A valine followed by two glycines, at the point where a strand runs into a loop, is the most distinctive feature of this site on the tail terminator from Leucobacter. Glycine has no side chain, so the backbone there lies open to a binder, in this case a nanobody of 117 residues.

The target sequence is: MEAYEFINVEHELIAVVKAQARVAASVKVDSDRHAEFVQVTRVGGTAGMVTDRPMVTFYAWGPTDRKAHDLAALVRRRVHSLSRLGEVPVYRVIEVGGLARAPDPVDGSPRYQFTVELRLRGMQAT

The starting nanobody is: QVQLQESGGGLVQPGGSLRLSCAASGSLTDSYNVGWYRQAPGKQREPVAISFGDGTLLYAEPVKGRFTISRDNAQNKVYLQMNSLKPEDTAVYYCWLFDMDTHKESWGQGTQVTVSS

Modelled complex:
């Protein structure tokens, strides 16, 4: 079986968030989530053989608006500083939507969001 | 696969307005993110305005307060109202759709917007 690899952008960004902000992170939000928590969701871009340009929204919860804001701002700074995502070079980070207050529509919990488009080189088969 | 067809581009003076329209070949559902990208000469294609399926709207900073995106799911249309146009807005504008279920994109052919005095 020949091996091929597709970068899972959400999985790699979750790893960045966990390492850089030391909080729980995932694609899905369960009802028992941590008070400080980051959701990473792909909202655009098709993976390509040469260039991938995923659009990704980050949602950051905190126990207060201040803590949610500070978590989102931290994650935003780290994402804008990326030169690699996993083994894939990041050529550019475009801020599509800036840092904004976005209370959780389910329960009103404090939450901030931002949206970026990443410019990546496509995945290489190994 | 949804097909997209733009209209409404053209030549306009600085300070003028244009309304871009995009017809989709299938029903627009709330599983689709739709919007507009633009590409100026010698630059990469960049997002301009997006209407997310959940109703959230997102604008690039250079266009905030001047551009308004809207979608009409019943008529399968996406619009971009462009006011207070500047020479920097000169670009080919592309209608764009992302299917959240399949992670597939659809692109229109592009429509030229030229802002020149």
């Amino acid at each position: 079986m020949e091996a091929y690899e597709f970068i899972n952008v959400e999985h790699e960004l979750i790893a960045v968030v966990k390492a850089q902000a030391r909080v729980a992170a995932s694609v899905k939000v369960d009802s028992d989530r941590h008070a400080e928590f980051v959701q990473v969701t792909r909202v655009g871009g098709t993976a390509g053989m040469v260039t991938d340009r995923p659009m990704v929204t980050f949602y950051a919860w905190g126990p207060t608006d201040r803590k949610a804001h500070d978590l989102a701002a931290l994650v935003r700074r780290r994402v804008h500083s990326l030169s690699r995502l996993g083994e894939v070079p990041v050529y550019r980070v475009i801020e599509v939507g800036g840092l904004a207050r976005a209370p959780d529509p389910v329960d009103g919990s404090p939450r901030y969001q931002f949206t970026v488009e990443l410019r990546l080189r496509g995945m290489q088969a190994t | 696969q949804v097909q997209l067809q733009e209209s409404g581009g053209g030549l306009v003076q600085p300070g003028g307005s244009l309304r871009l329209s995009c017809a989709a070949s299938g029903s627009l559902t709330d599983s689709y993110n739709v919007g507009w990208y633009r590409q100026a000469p010698g630059k990469q294609r960049e997002p301009v305005a997006i209407s997310f399926g959940d109703g959230t709207l997102l604008y690039a900073e250079p266009v905030k307060g001047r551009f308004t995106i809207s979608r009409d799911n019943a008529q399968n249309k996406v619009y971009l109202q462009m006011n207070s146009l500047k020479p920097e807005d000169t670009a080919v504008y592309y209608c764009w759709l992302f299917d959240m279920d399949t992670h597939k994109e659809s692109w229109g052919q592009g429509t030229q917007v030229t802002v020149s005095s």

Residues are numbered sequentially along each chain, not by an antibody scheme, and every substitution is in the nanobody. All structures and outcomes are computed rather than measured, with each effect coming from a comparison of predicted interfaces.

What happens when the starting design receives N33D and Y59F? The binder's Asn33, in CDR1, hydrogen bonds to the backbone of target Val43, while its Tyr59, in CDR2, only grazes target Val96. The pair is predicted to be strongly deleterious and is dropped. No reliable binding mode emerges. Aspartate lacks the amide hydrogens of asparagine and may be a poor partner for that backbone, though the two substitutions cannot be separated here.

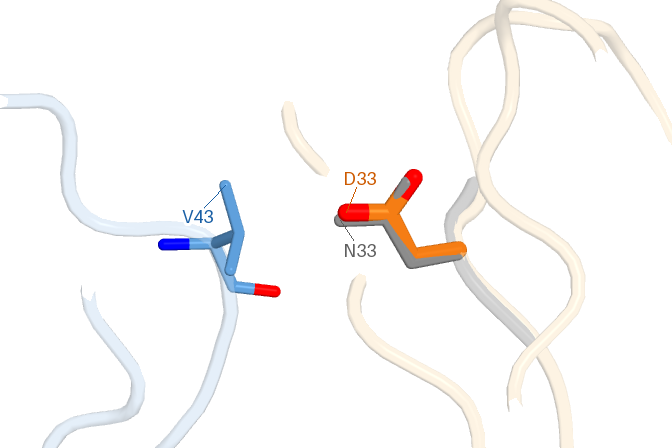
N33D near target Val43, with the variant laid onto the earlier pose, the old side chain in gray, the new one in orange and the target in blue. These views use one predicted model apiece and draw its polar contacts as dashes; the text follows the consensus of the predictions, so the two can differ.

How do F52M and T56S fare together in CDR2? The binder's Phe52 rests against target Val43, and its Thr56 brushes target Gln113. The calculation favors this variant, which becomes the best design so far. Met52 and Ser56 touch the same partners as before, so the contacts do not explain the gain. Flexible methionine may fit around the valine more easily than a rigid ring.

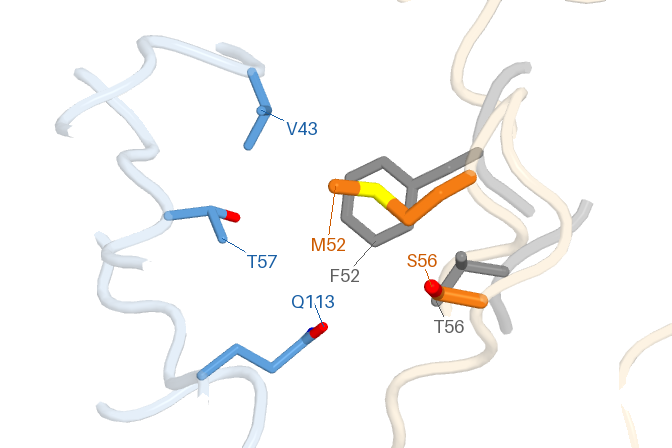
F52M and T56S with target Val43, Thr57 and Gln113.

What do M100I and E105Y do in CDR3? The binder's Met100 lies against target Val43. Its Glu105 packs along target Gly45 and Thr46, with a hydrogen bond to each. The modelled interaction gets weaker, and neither substitution is kept. Ile100 finds no lasting contact, and Tyr105 touches only Thr46, as the binder's Tyr37 and Trp107 now also do. A bulky ring may follow this loop less well than glutamate.

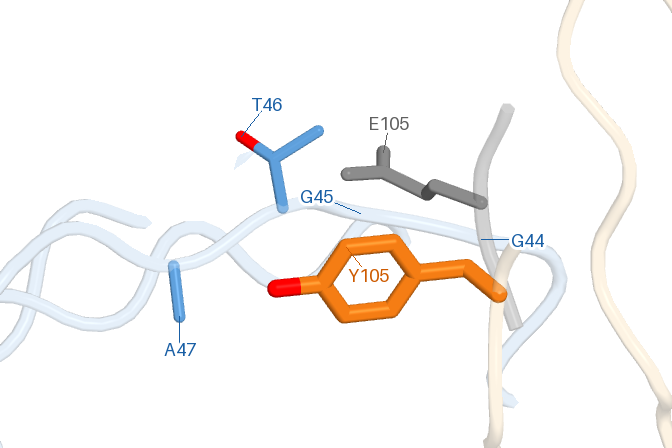
E105Y beside target Gly44, Gly45, Thr46 and Ala47.

What is the effect of W96K with F98M? In CDR3, the binder's Trp96 lies on target Gly44, and its Phe98 covers target Val43, Gly44 and Gly45. This trial is heavily disfavored by the calculation and is set aside. The variant cannot be placed on the target with confidence. Flat rings stack well on exposed backbone, and two flexible chains, one of them charged, probably make a poor replacement.

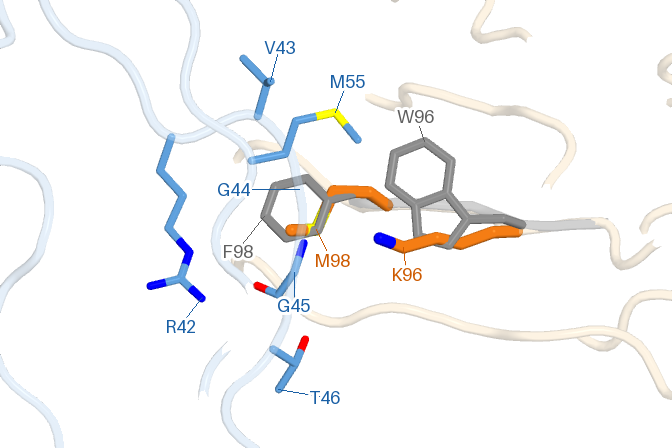
W96K and F98M laid onto the earlier pose, with target Arg42 through Thr46 and Met55.

How does Y59F behave alongside E105L? The binder's Tyr59 is at the fringe of target Val96, while its Glu105 packs and hydrogen bonds along target Gly45 and Thr46. The combination is predicted to be deleterious and is not retained. Phe59 still grazes Val96, and Leu105 keeps the packing without the hydrogen bonds, which may account for the loss. The binder's Trp107 also reaches Thr46, while its Met100 leaves target Val43.

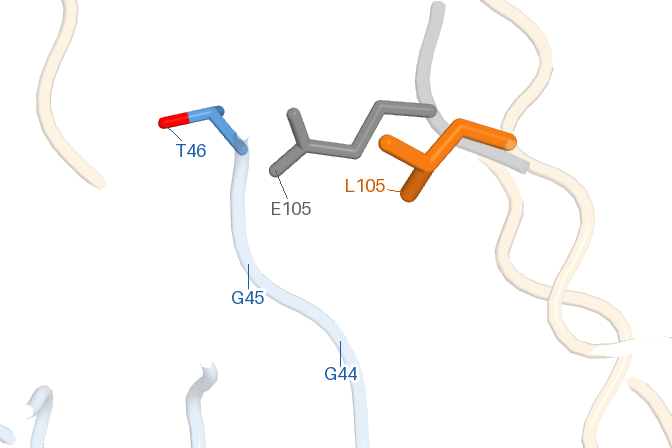
E105L with target Gly44, Gly45 and Thr46.

What comes of S56T and M100Q? The binder's Ser56 hardly reaches target Gln113, and its Met100 packs against target Val43. The modelled interaction gets stronger, making this the best design so far, with the original threonine restored and Met52 retained. Thr56 remains peripheral and Gln100 has no consistent partner, but the binder's framework Tyr37 now packs against target Glu117. Neither substitution can be credited alone, although hydrophobic contact from position 100 appears dispensable.

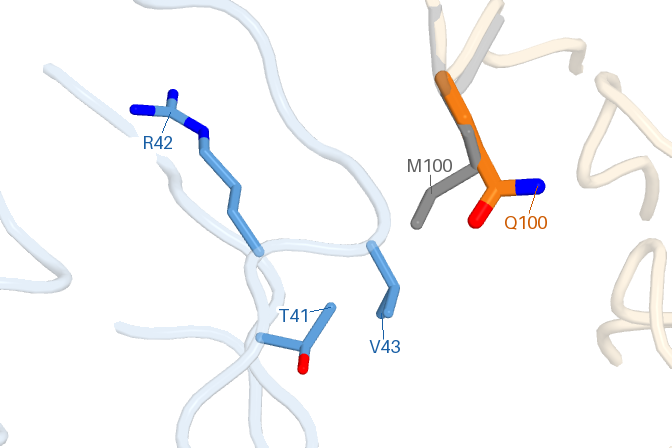
M100Q near target Thr41, Arg42 and Val43.

What does F98W do by itself? In the best design so far, the binder's Phe98 sits on target Val43 and Gly44. The substitution is predicted to be beneficial and is carried forward. Trp98 extends to target Gly45, suggesting that the larger ring covers more of the open backbone. The binder's Trp96 also gains target Met55, and its Gln100 hydrogen bonds to the backbone of target Arg42. Lost along the way are the packing of binder Pro47 on target Glu117 and a backbone hydrogen bond between binder Tyr59 and target Val96.

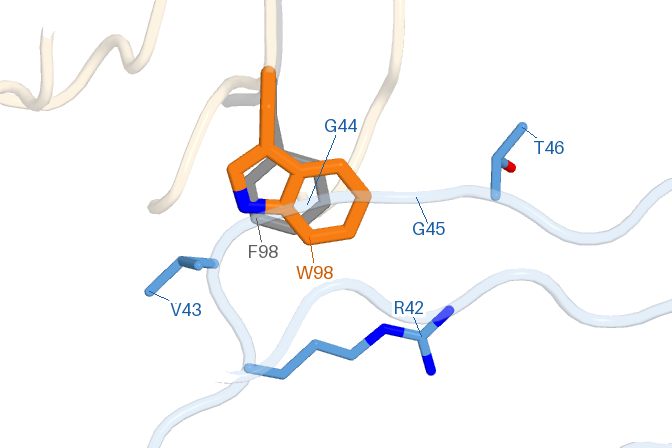
F98W with target Arg42 through Thr46.

How does the interface respond to L58F? The binder's Leu58, in CDR2, nestles against target Val96, Gly97 and Thr115. The calculation disfavors the substitution, so leucine stays. Phe58 touches the same residues, but the binder's Tyr37 loses its contact with target Met55. The extra bulk seems to add nothing locally and may shift the nanobody on the surface.

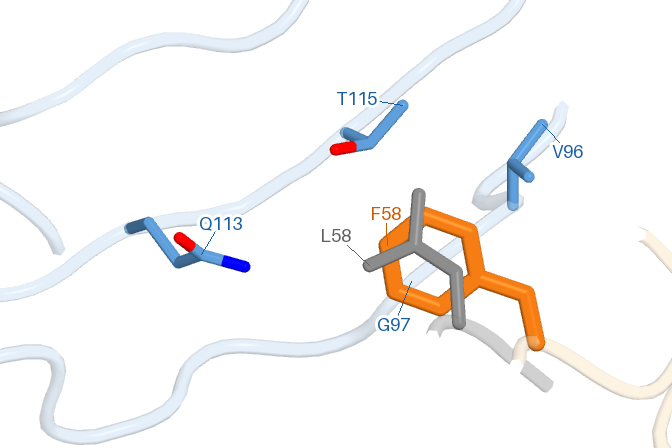
L58F among target Val96, Gly97, Gln113 and Thr115.

What follows from W98L? The binder's Trp98 spans target Val43, Gly44 and Gly45. The modelled interaction gets much weaker, and tryptophan is retained. No dependable pose is found. Since this is a single substitution, it suggests that hydrophobicity alone is insufficient here: small, branched leucine lacks the broad face of a ring.

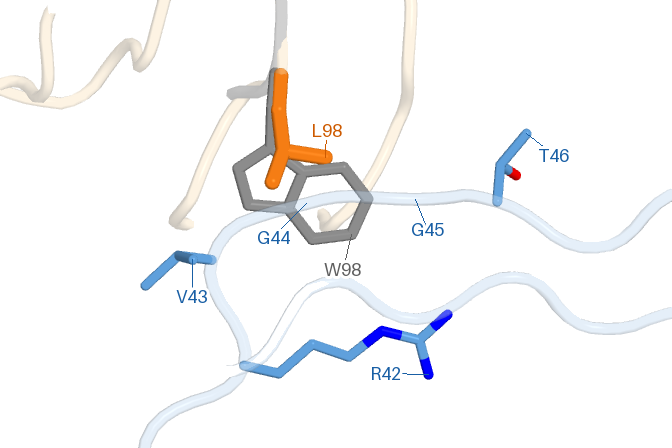
W98L laid onto the earlier pose, with target Arg42 through Thr46.

Where do N33Y and D54R lead? The binder's Asn33 hydrogen bonds to the backbone of target Val43, and its Asp54, in CDR2, just brushes the target's own Tyr59. Together they are strongly disfavored by the calculation, and both are discarded. The complex has no well-defined arrangement. Tyrosine may be too long to take over asparagine's hydrogen bond, though the charge reversal at position 54 could also contribute.

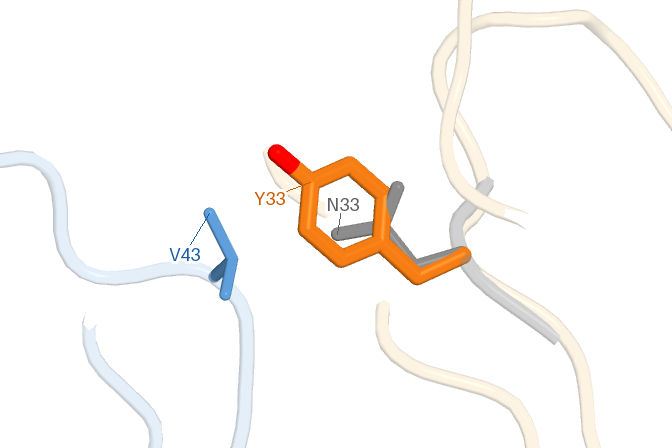
N33Y laid onto the earlier pose, near target Val43.

What if D30S is paired with W98F? The binder's Asp30, in CDR1, has no persistent target contact, whereas its Trp98 covers target Val43 through Gly45. The pair is predicted to be deleterious and goes no further. Ser30 also stays clear of the target, and Phe98 no longer reaches Gly45. The binder's Gln100 loses its hydrogen bond to target Arg42, while its Glu105 gains one to the backbone of target Thr46. The smaller ring is the likelier cause, mirroring the gain from F98W.

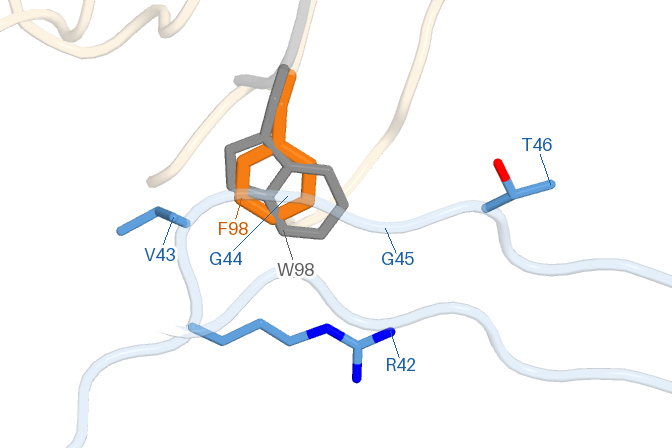
W98F with target Arg42 through Thr46.

How does Y59F with W98R turn out? The binder's Tyr59 skims target Val96 and Gly97, and its Trp98 lies across target Val43 and both adjoining glycines. The modelled interaction gets far weaker, leaving the best design so far unchanged. No confident placement remains. Phe59 has been compatible with a pose before, so suspicion falls on Arg98, which replaces a broad ring with a positive charge close to target Arg42.

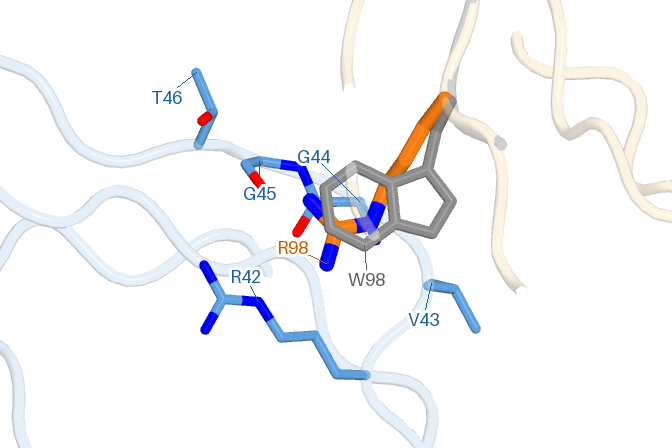
W98R laid onto the earlier pose, with target Arg42 through Thr46.

What about Y59I alone? The binder's Tyr59 makes only glancing contact with target Val96 and Gly97. The substitution is disfavored by the calculation and is not adopted. Ile59 grazes just Val96, a difference too small to explain the result well. Tyrosine may help support the shape of CDR2.

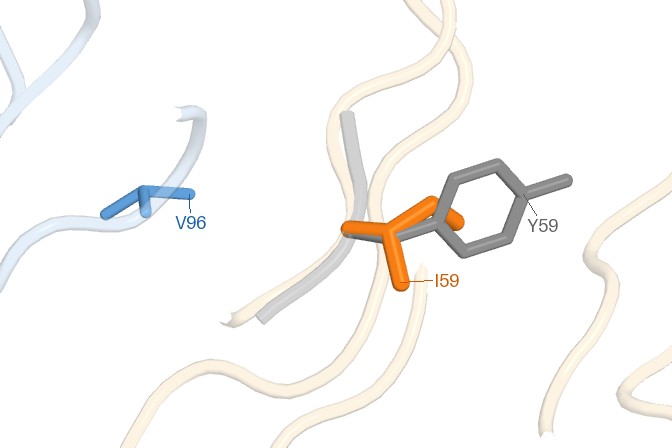
Y59I near target Val96.

What do T56R and E105D bring? The binder's Thr56 sits at the edge of target Gln113, and its Glu105 now simply packs along target Gly45 and Thr46. This trial is predicted to be deleterious, so both are left behind. Arg56 hydrogen bonds to target Tyr59 and Gln113 and packs on the latter, while Asp105 hydrogen bonds to Thr46 but leaves Gly45. Meanwhile, the binder's Tyr37 and Trp96 both lose target Met55, and its Gln100 loses target Arg42. New polar contacts at the rim apparently fail to repay the lost central packing.

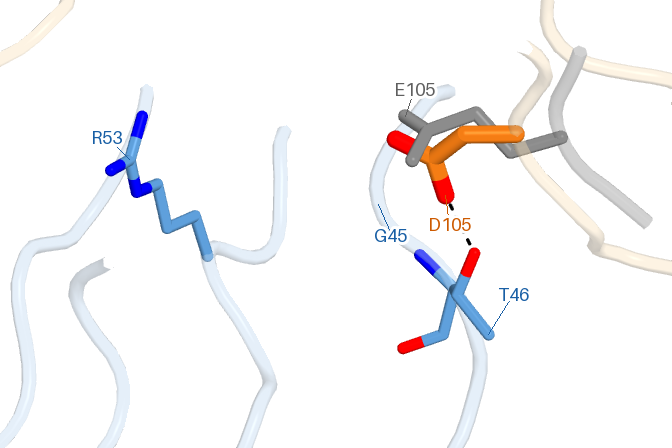
E105D with target Gly45, Thr46 and Arg53.

What is the result of N33H with I50S? The binder's Asn33 hydrogen bonds to the backbone of target Val43, and its Ile50, in CDR2, presses against target Met55. The modelled interaction gets much weaker, and the variant is rejected. His33 preserves the hydrogen bond, but Ser50 leaves Met55 and merely grazes target Val96. The binder's Tyr37 loses Met55, its Trp96 loses target Gly44, and its Trp98 slides from Val43 toward target Thr46. Removing isoleucine probably hollows out the hydrophobic center, though the bulkier histidine may share responsibility.

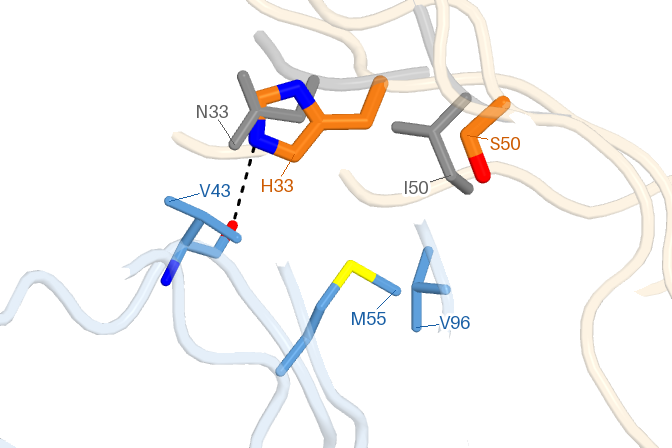
N33H and I50S with target Val43, Met55 and Val96.

The best design overall is the one reached with F98W, which differs from the start by F52M, F98W and M100Q. The calculation favors it by a wide margin over the starting nanobody and models its interface confidently.

Its sequence is: QVQLQESGGGLVQPGGSLRLSCAASGSLTDSYNVGWYRQAPGKQREPVAISMGDGTLLYAEPVKGRFTISRDNAQNKVYLQMNSLKPEDTAVYYCWLWDQDTHKESWGQGTQVTVSS

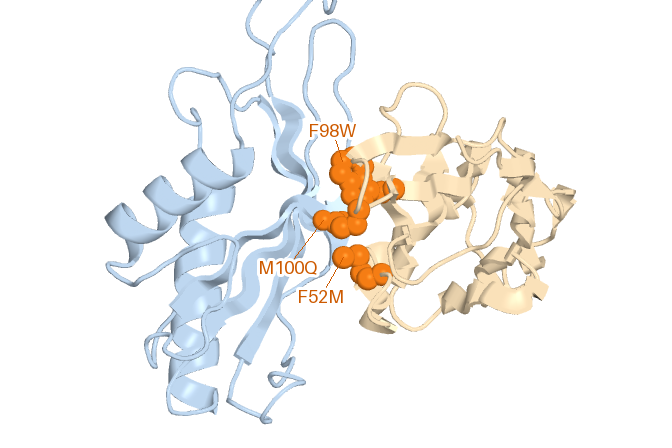
The final complex, with the target in pale blue, the binder in pale orange and the side chains that differ from the start as orange spheres.

The predictions favor a binder that covers target Val43, Gly44 and Gly45 with flat aromatic rings. Binder position 98 gives the clearest evidence, with tryptophan ahead of phenylalanine and leucine far behind, and Trp96 lies alongside it. Around these rings, the favored design uses Ile50 against target Met55, Met52 against target Val43, and Leu58, in preference to phenylalanine, against target Val96, Gly97 and Thr115. Its Asn33 and Gln100 offer neutral amides to the target backbone, and its Glu105 follows the target's Gly45 and Thr46.

The framework also contributes in the model, although it was never varied. Binder Tyr37 meets target Met55 and Glu117, and binder Pro47 meets target Ile94 and Val96. Binder Gln44, Arg45 and Glu46 make polar contacts in the region of target Arg92 and Arg119.

The predictions argue against losing the rings over the glycines, shrinking the side chain facing target Met55, or trading central packing for hydrogen bonds at the rim. Every variant that replaces binder Asn33, Tyr59 or Glu105 is also disfavored, although of these only Tyr59 was changed on its own.